The target is an alkylhydroperoxidase family enzyme from Pseudomonadota.

Target sequence: MTNTEGRIRLRTREDMTPDQQADYDEKPTSRTNLSRLFAVADTMYPHLRALNLAMATTITLPHAEREVVALATLFLERGEYEIAQHREVARMMGFSDEKVRAIEEQRYGDPMFDARERALLAFTRQVVKSVRVDEYVYAALAAFYDDRQIVETTYVIGNYMMLARISEVAELPIDGVVGASFWKSQAKVEA

Starting minibinder sequence: MTKEEFEEKAKEILEKLKELYEKLGAEEDFERIKEKMPVVGLNYTVMAGIMAIEMHPDKELKKEIDKAYLELLDLFEKYEKEQK

Backbone model:
Amino acid sequence: MTNTEGRIRLRTREDMTPDQQADYDEKPTSRTNLSRLFAVADTMYPHLRALNLAMATTITLPHAEREVVALATLFLERGEYEIAQHREVARMMGFSDEKVRAIEEQRYGDPMFDARERALLAFTRQVVKSVRVDEYVYAALAAFYDDRQIVETTYVIGNYMMLARISEVAELPIDGVVGASFWKSQAKVEA
Amino acid sequence: MTKEEFEEKAKEILEKLKELYEKLGAEEDFERIKEKMPVVGLNYTVMAGIMAIEMHPDKELKKEIDKAYLELLDLFEKYEKEQK
């Protein structure tokens, strides 16, 4: 069974509030299916945008470590829409395909992960699956991160758990492959 | 518009993007993004491109890049709408 349209009608620019229209016109990230879904709940939209901006700009957890936590959370929650996006994000950040697969398969003990990454992965899995974190898992994380960063890590986990739930409840379609024929023609020229 | 006009305009915007990424010192990131385009499509290419430079301090160049991506998104949307 294939669902090429989701359960929730996504807003078009015409359906958006004036503030949402401004984002649509000025911010390329507002053109995705996920952003159009956020727009449906216009009472929450500005607050969610502010939270996600803070996680991208003012968070003190390093960018690569934030992505380890995001990937682990998304694979555990099976947030298919966000997984599709974050495979490409991980590649751009220099993650090998094997590293991403090890996170997906929960092979957290693989020698490719250092002690910091293993602490993040173990912490993430317990937060996602148990809410409660064993003392030794917490202590391992606290050896690398201060209280602010531990709270920030927990925010990242909770955020991706929330986004996965929103997108899966909506059965949100993966963004269309707009312009695939053009891009294939560009690839052939360079090959 | 014709296919030829669409492709010419798309190439112009891509060249502008390449030049902007060069100014940020991120040309290799942009070329890697283009390499994945046949697999992931335009929306994911735009997302990956923005995230590749999200930590860069030059806010004005990032605005120019955002604007160029919006031009590209508008162009593709217009062209595909006209083909239906």
């Amino acid at each position: 069974m294939t669902n090429t349209e989701g359960r929730i009608r996504l807003r078009t620019r015409e359906d958006m509030t004036p503030d949402q229209q401004a984002d649509y016109d000025e911010k390329p990230t507002s053109r995705t299916n996920l952003s159009r879904l956020f727009a449906v709940a216009d009472t929450m939209y500005p607050h969610l945008r502010a939270l996600n901006l803070a996680m991208a700009t003012t968070i003190t957890l390093p960018h690569a470590e934030r992505e380890v936590v995001a990937l682990a959370t998304l694979f555990l929650e099976r947030g298919e829409y966000e997984i599709a996006q974050h495979r490409e994000v991980a590649r751009m950040m220099g993650f090998s395909d094997e590293k991403v697969r090890a996170i997906e398969e929960q092979r957290y003990g693989d020698p490719m992960f250092d002690a910091r990454e293993r602490a993040l992965l173990a912490f993430t899995r317990q937060v996602v699956k148990s809410v409660r974190v064993d003392e030794y898992v917490y202590a391992a994380l606290a050896a690398f991160y201060d209280d602010r960063q531990i709270v920030e890590t927990t925010y990242v986990i909770g955020n991706y758990m929330m986004l996965a739930r929103i997108s899966e409840v909506a059965e949100l379609p993966i963004d269309g492959v707009v312009g695939a024929s053009f891009w294939k023609s560009q690839a052939k020229v360079e090959a | 518009m014709t296919k030829e006009e669409f492709e010419e305009k798309a190439k112009e915007i891509l060249e502008k993007l390449k030049e902007l990424y060069e100014k940020l010192g991120a040309e290799e990131d942009f070329e890697r993004i283009k390499e994945k385009m046949p697999v992931v499509g335009l929306n994911y290419t735009v997302m990956a491109g923005i995230m590749a430079i999200e930590m860069h301090p030059d806010k004005e160049l990032k605005k120019e890049i955002d604007k160029a991506y919006l031009e590209l998104l508008d162009l593709f949307e217009k062209y595909e709408k006209e083909q239906k």

All structures and changes in binding described here are computed predictions, and none has been confirmed by measurement.

## Design 1: Asn43→Glu, Glu77→Pro

In the starting binder, the first incumbent, Asn43 rests against target Asp175, and Glu77 grazes target Tyr24 and Arg31. With both mutations, the binder is predicted to bind less readily. Glu43 meets target Asp175 and Val178, while Pro77 makes no lasting contact. An acid beside an aspartate could be responsible, as could a proline disrupting helix 4.

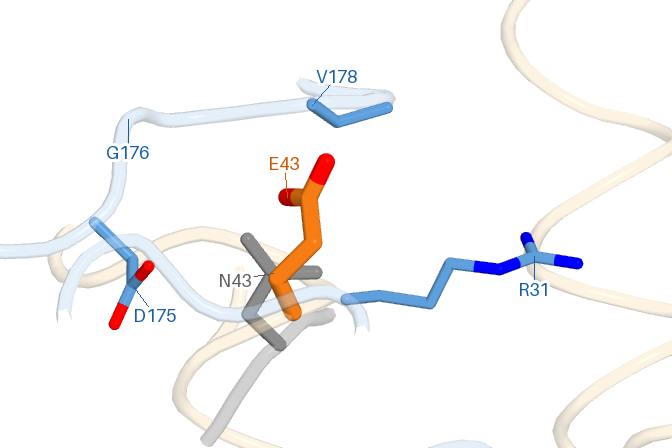
Asn43→Glu near target Arg31, Asp175 and Val178, with the old side chain gray, the new one orange and target residues blue. The close-ups each come from a single predicted structure, whose polar contacts are dashed; the text goes by what most predictions agree on, which may be fewer bonds.

## Design 2: Asp29→Val, Asn43→Lys

Binder Asp29 lies against target Met92, and Asn43 against target Asp175. The predicted call is no difference, so the incumbent stays. Val29 only brushes Met92. Lys43 keeps the Asp175 contact and hydrogen-bonds to the backbone of target Arg31, but approaches the like charge of target Arg36, which may cancel any benefit.

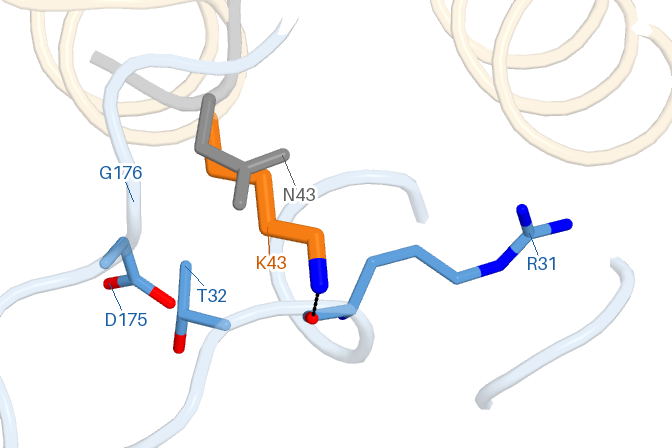
Asn43→Lys among target Arg31, Thr32 and Asp175.

## Design 3: Pro38→Ser, Ala52→Asn, Glu80→Met

Binder Pro38 sits on target Trp183, Ala52 skims target Met92, and Glu80 hydrogen-bonds to the backbone of target Gly179. We'd expect this variant to bind on par with the incumbent, which remains. Ser38, Asn52 and Met80 contact target Lys184, Met92 and Val178, respectively. The Gly179 bond disappears, so gains and losses may balance.

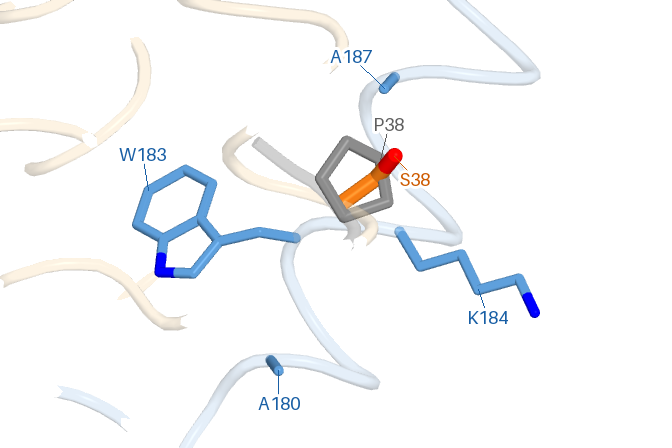
Pro38→Ser beside target Trp183 and Lys184.

## Design 4: Leu70→Ala

Leu70, in binder helix 4, covers target Asp25, Glu26 and Pro28. With alanine here, the binder is predicted to bind less readily, and the mutation is dropped. Ala70 hardly reaches the target. The leucine's nonpolar bulk probably matters, since new contacts elsewhere do not compensate.

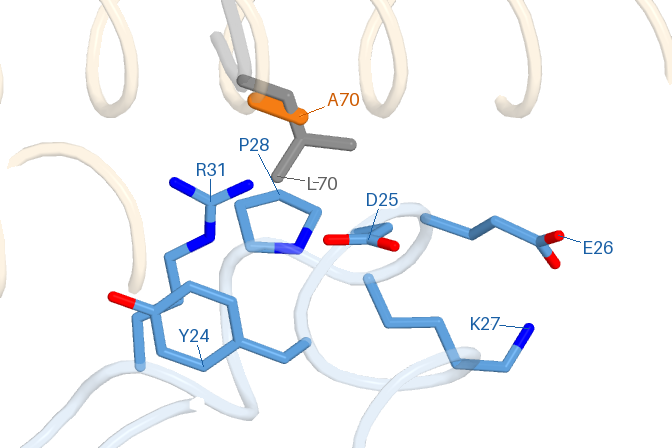
Leu70→Ala facing target Asp25, Glu26 and Pro28.

## Design 5: Tyr44→Leu, Val46→Phe

In binder helix 3, Tyr44 spans target Ala84, Gln85, Ile174 and Asp175, while Val46 grazes target Pro28. The computed call is no difference, and neither mutation is kept. Leu44 retains only Gln85, and Phe46 finds no stable partner. The tyrosine seems to contribute less than its broad footprint suggests.

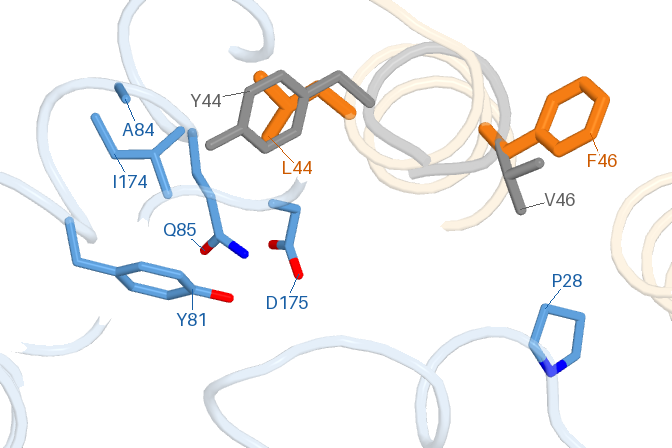
Tyr44→Leu and Val46→Phe with target Pro28, Gln85, Ile174 and Asp175.

## Design 6: Met37→Leu

Met37, in binder helix 2, leans on target Trp183. We'd expect the leucine variant to match the incumbent in binding, so methionine stays. Leu37 has no persistent target contact, suggesting that the methionine's contact is worth little in this setting.

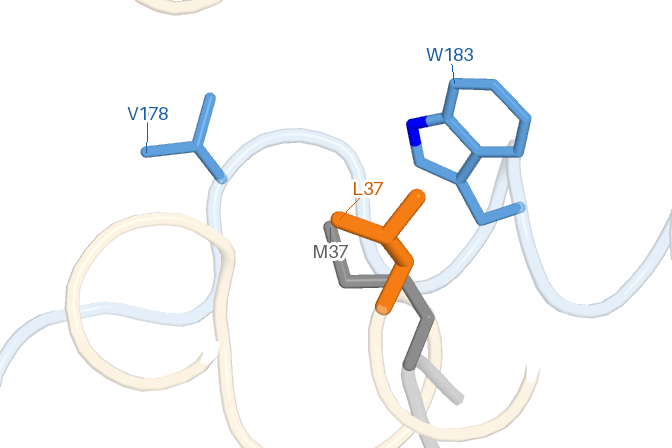
Met37→Leu near target Val178 and Trp183.

## Design 7: Asp66→Glu, Leu72→Phe

In binder helix 4, Asp66 touches target Pro28, and Leu72 has no regular target partner. With these mutations, the binder is predicted to bind far less readily, and both are discarded. It docks in another orientation, with Glu66 against target Trp183 and Phe72 still unengaged. The contacts do not reveal which mutation causes the shift.

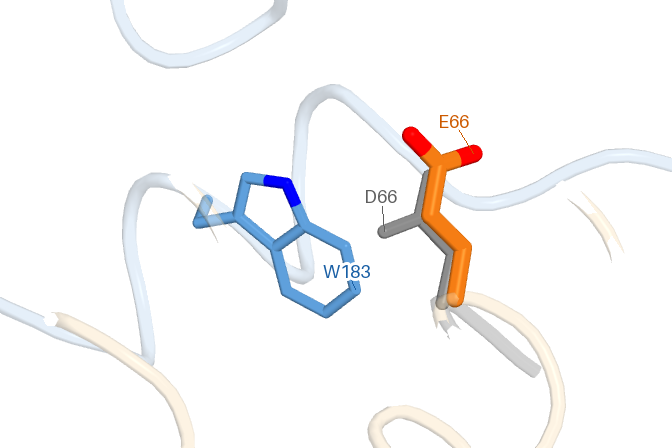
Asp66→Glu beside target Trp183, with the old binder overlaid on the new pose.

## Design 8: Lys36→Arg, Pro38→Ser, Tyr44→Gln

Binder Lys36 sits near the like charge of target Arg91, Pro38 touches target Trp183, and Tyr44 covers the patch around target Gln85. The predicted call is better, and this design becomes the incumbent.

Binder Arg36 forms a salt bridge with target Glu88 and lies along Arg91, despite their shared charge. Ser38 contacts target Trp183 and Lys184, and Gln44 trades the ring's contacts for a backbone hydrogen bond with Gln85. The salt bridge is a plausible source of the gain, but no variant isolates it.

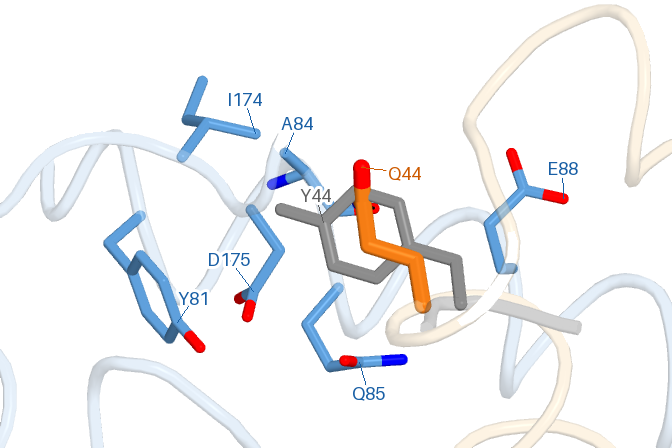
Tyr44→Gln among target Ala84, Gln85, Glu88 and Asp175.

## Design 9: Val39→Ala, Ala52→Ile

Binder Val39 and Ala52 lightly touch target Val177 and Met92, respectively. For this variant, we'd expect weaker binding than the incumbent's, so neither mutation is kept. Ala39 loses contact, Ile52 presses against target Met92 and Met93, and binder Asn43 loses a hydrogen bond to target Asp175. The branched isoleucine may fit poorly, or the valine may provide useful support.

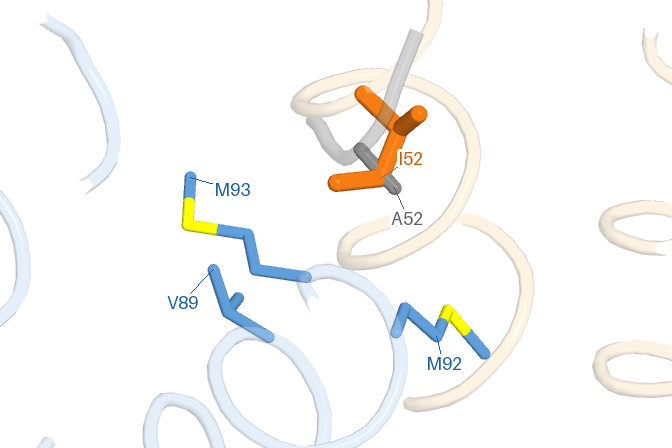
Ala52→Ile facing target Val89, Met92 and Met93.

## Design 10: Met37→Leu

Binder Met37 still rests on target Trp183, now between Arg36 and Ser38. With leucine here, the binder is predicted to bind more readily, making this the incumbent.

This time Leu37 holds the Trp183 contact. Binder Leu72 joins it there, and binder Arg32 hydrogen-bonds to the backbone of target Met92. The same mutation was neutral in design 6, so the changes from design 8 may position the leucine better against the indole ring.

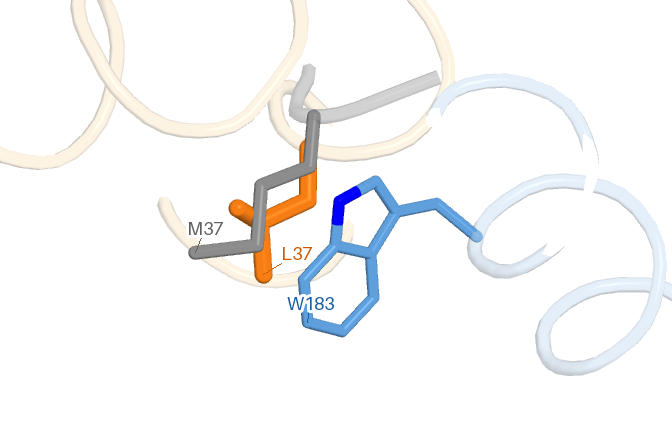
Met37→Leu beside target Trp183.

## Design 11: Gly41→Pro, Asp74→Glu

Gly41, in a binder loop, skims target Val177 and Val178, and Asp74 forms a salt bridge with target Arg31. The computed call is worse, and the incumbent stands. Pro41 meets target Asp175, and Glu74 preserves the bridge, but binder Glu77 loses its own bridge to Arg31. That loss or a stiffened loop could explain the result.

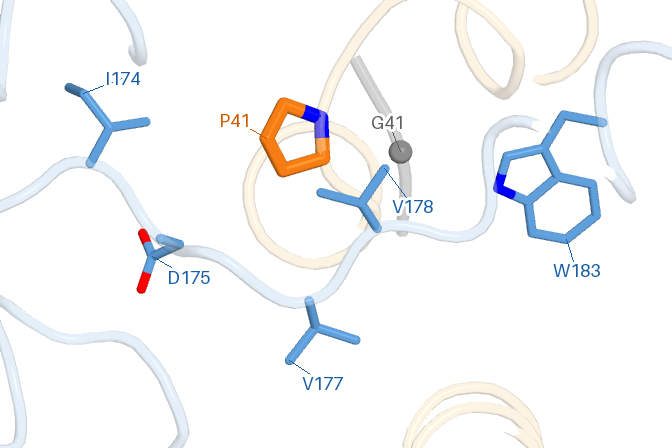
Gly41→Pro near target Asp175, Val177 and Val178.

## Design 12: Leu73→Tyr

Leu73, in binder helix 4, sits against target Pro28. We'd expect the tyrosine variant to bind more weakly than the incumbent, so leucine remains. Tyr73 keeps Pro28 and adds target Arg31. The contacts alone do not explain the decline, though the rigid ring may fit less comfortably.

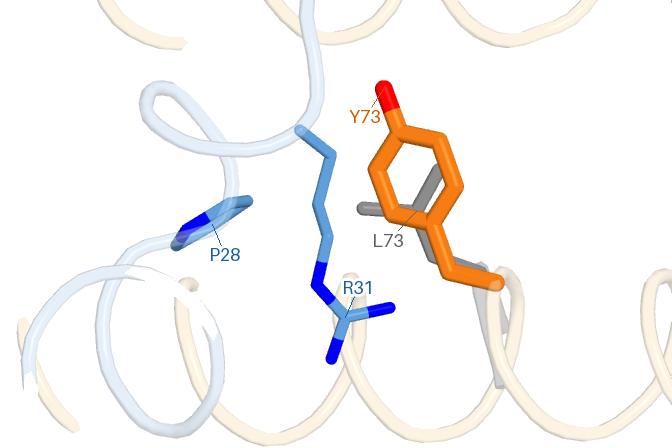
Leu73→Tyr beside target Pro28 and Arg31.

## Design 13: Ile50→Phe

Ile50, in binder helix 3, contacts target Pro28 and Thr29. With phenylalanine here, the binder is predicted to bind less readily, and isoleucine stays. Phe50 keeps Thr29 but leaves Pro28 for target Ala56, while binder Met51 loses its backbone hydrogen bond with target His63. The larger ring probably displaces its neighbours.

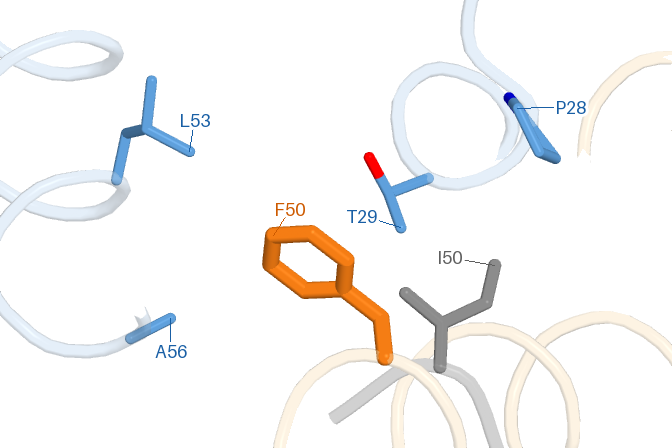
Ile50→Phe among target Pro28, Thr29 and Ala56.

## Design 14: Asn43→Glu, Met55→Ala, Leu70→Ala

Binder Asn43 touches target Asp175, Met55 reaches from a loop to target His63 and Arg66, and Leu70 covers target Asp25, Glu26 and Pro28. The predicted call is much worse, and all are discarded. Glu43 and Ala70 make only glancing contacts, and Ala55 keeps just His63. Leu70→Ala was unfavorable alone and likely contributes, perhaps compounded by the acid near Asp175.

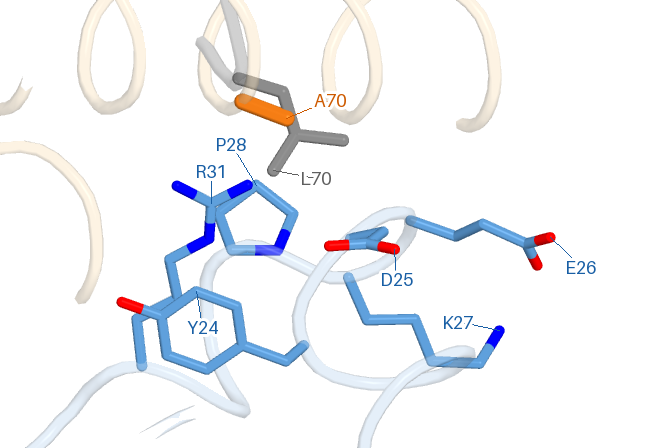
Leu70→Ala opposite target Asp25, Glu26 and Pro28.

## Design 15: Asp29→Val, Met47→Thr

Binder Asp29 now only brushes target Met92, while Met47 lies against target Thr29, Thr32 and Gln85. For this variant, we'd expect stronger binding than the incumbent's, and both mutations are carried forward.

Val29 remains peripheral, and Thr47 keeps Thr29 and Gln85 but releases Thr32. No added contact explains the gain. A compact, polar threonine may suit these polar neighbours, although the effect of valine cannot be separated out.

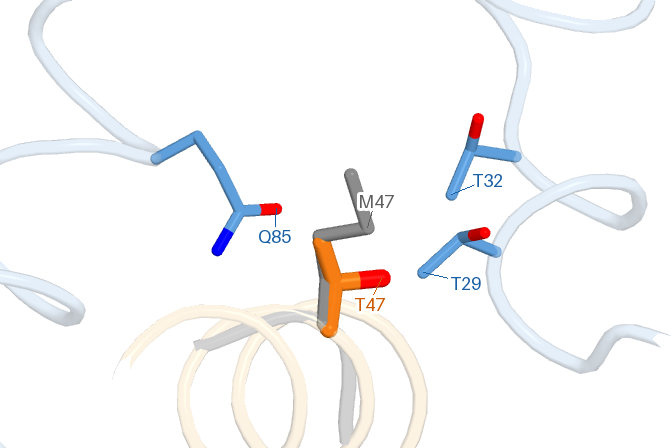
Met47→Thr among target Thr29, Thr32 and Gln85.

## Design 16: Ala10→Leu, Leu42→Asn, Asn43→Trp

Binder Ala10 has no lasting target contact here, Leu42 shares a backbone hydrogen bond with target Val178, and Asn43 touches target Asp175. With these mutations, the binder is predicted to bind far less readily, so the incumbent holds.

Leu10 reaches target Phe182, Asn42 meets target Val177, and Trp43 spreads across target Pro28, Arg31, Thr32, Asp175 and Val178. The backbone bond to Val178 passes to binder Gly41, while binder Ser38 and Val40 lose their contacts. The added bulk may pry the end of helix 2 away.

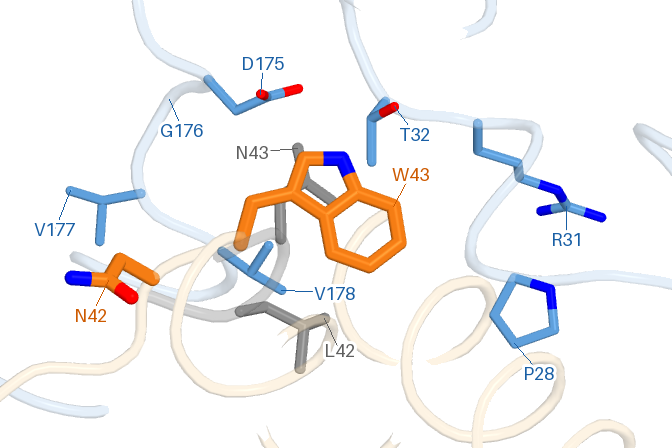
Asn43→Trp and Leu42→Asn near target Arg31, Asp175, Val177 and Val178.

## Design 17: Met55→Ala

Binder Met55 now lies against target Ile59 and His63. The computed call is no difference, and methionine stays. Ala55 retains only His63, so the long side chain appears dispensable. This suggests that the other mutations account for the loss in design 14.

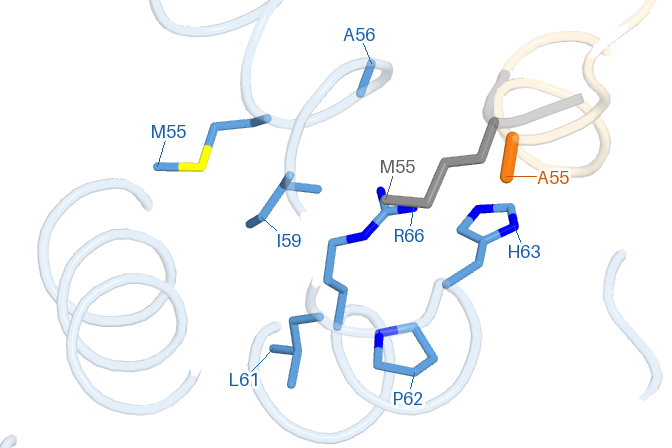
Met55→Ala near target Ile59, His63 and Arg66.

## The final binder

Design 15 is the best overall, and is predicted to bind far better than the start. It carries Asp29→Val, Lys36→Arg, Met37→Leu, Pro38→Ser, Tyr44→Gln and Met47→Thr.

Final sequence: MTKEEFEEKAKEILEKLKELYEKLGAEEVFERIKERLSVVGLNQTVTAGIMAIEMHPDKELKKEIDKAYLELLDLFEKYEKEQK

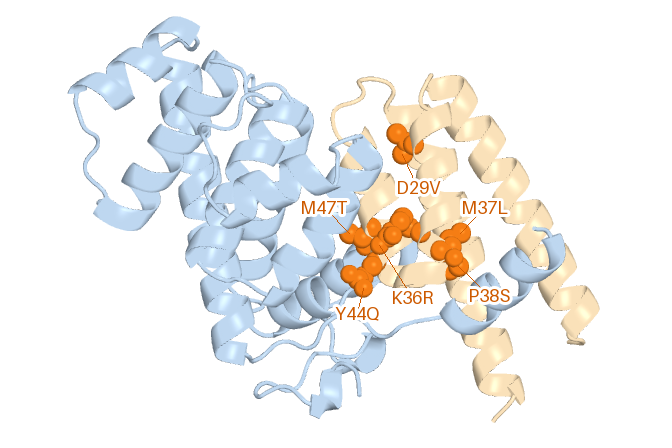
The final complex, with the target pale blue, the binder pale orange and side chains that differ from the start as orange spheres.

## What the target wants

The predictions favor aliphatic side chains around target Pro28. Binder Ile50, Leu70 and Leu73 each have direct support, since an aromatic ring at 50 or 73, or alanine at 70, weakens predicted binding.

Target Phe182 and Trp183 take largely nonpolar cover from binder Phe6, Leu14, Leu37 and Phe76, with leucine at 37 favored only once the mutations of design 8 are present. Target Val89 and Met92 are covered by binder Ile33, Ala48, Met51 and Ala52.

The best model pairs binder Arg36 with target Glu88, Glu54 with target Arg66, and Asp74 with target Arg31. It also keeps binder Leu42 backbone-bonded to target Val178 and places polar Gln44 and Thr47 by target Gln85, although these features were not tested singly.

On the evidence of combined mutations, the predictions discourage glutamate or tryptophan at binder position 43, proline at 41 or 77, and the pairings of Glu66 with Phe72 and Ala39 with Ile52. Overall, they favor well-fitted side chains over bulkier ones that merely touch more of the target.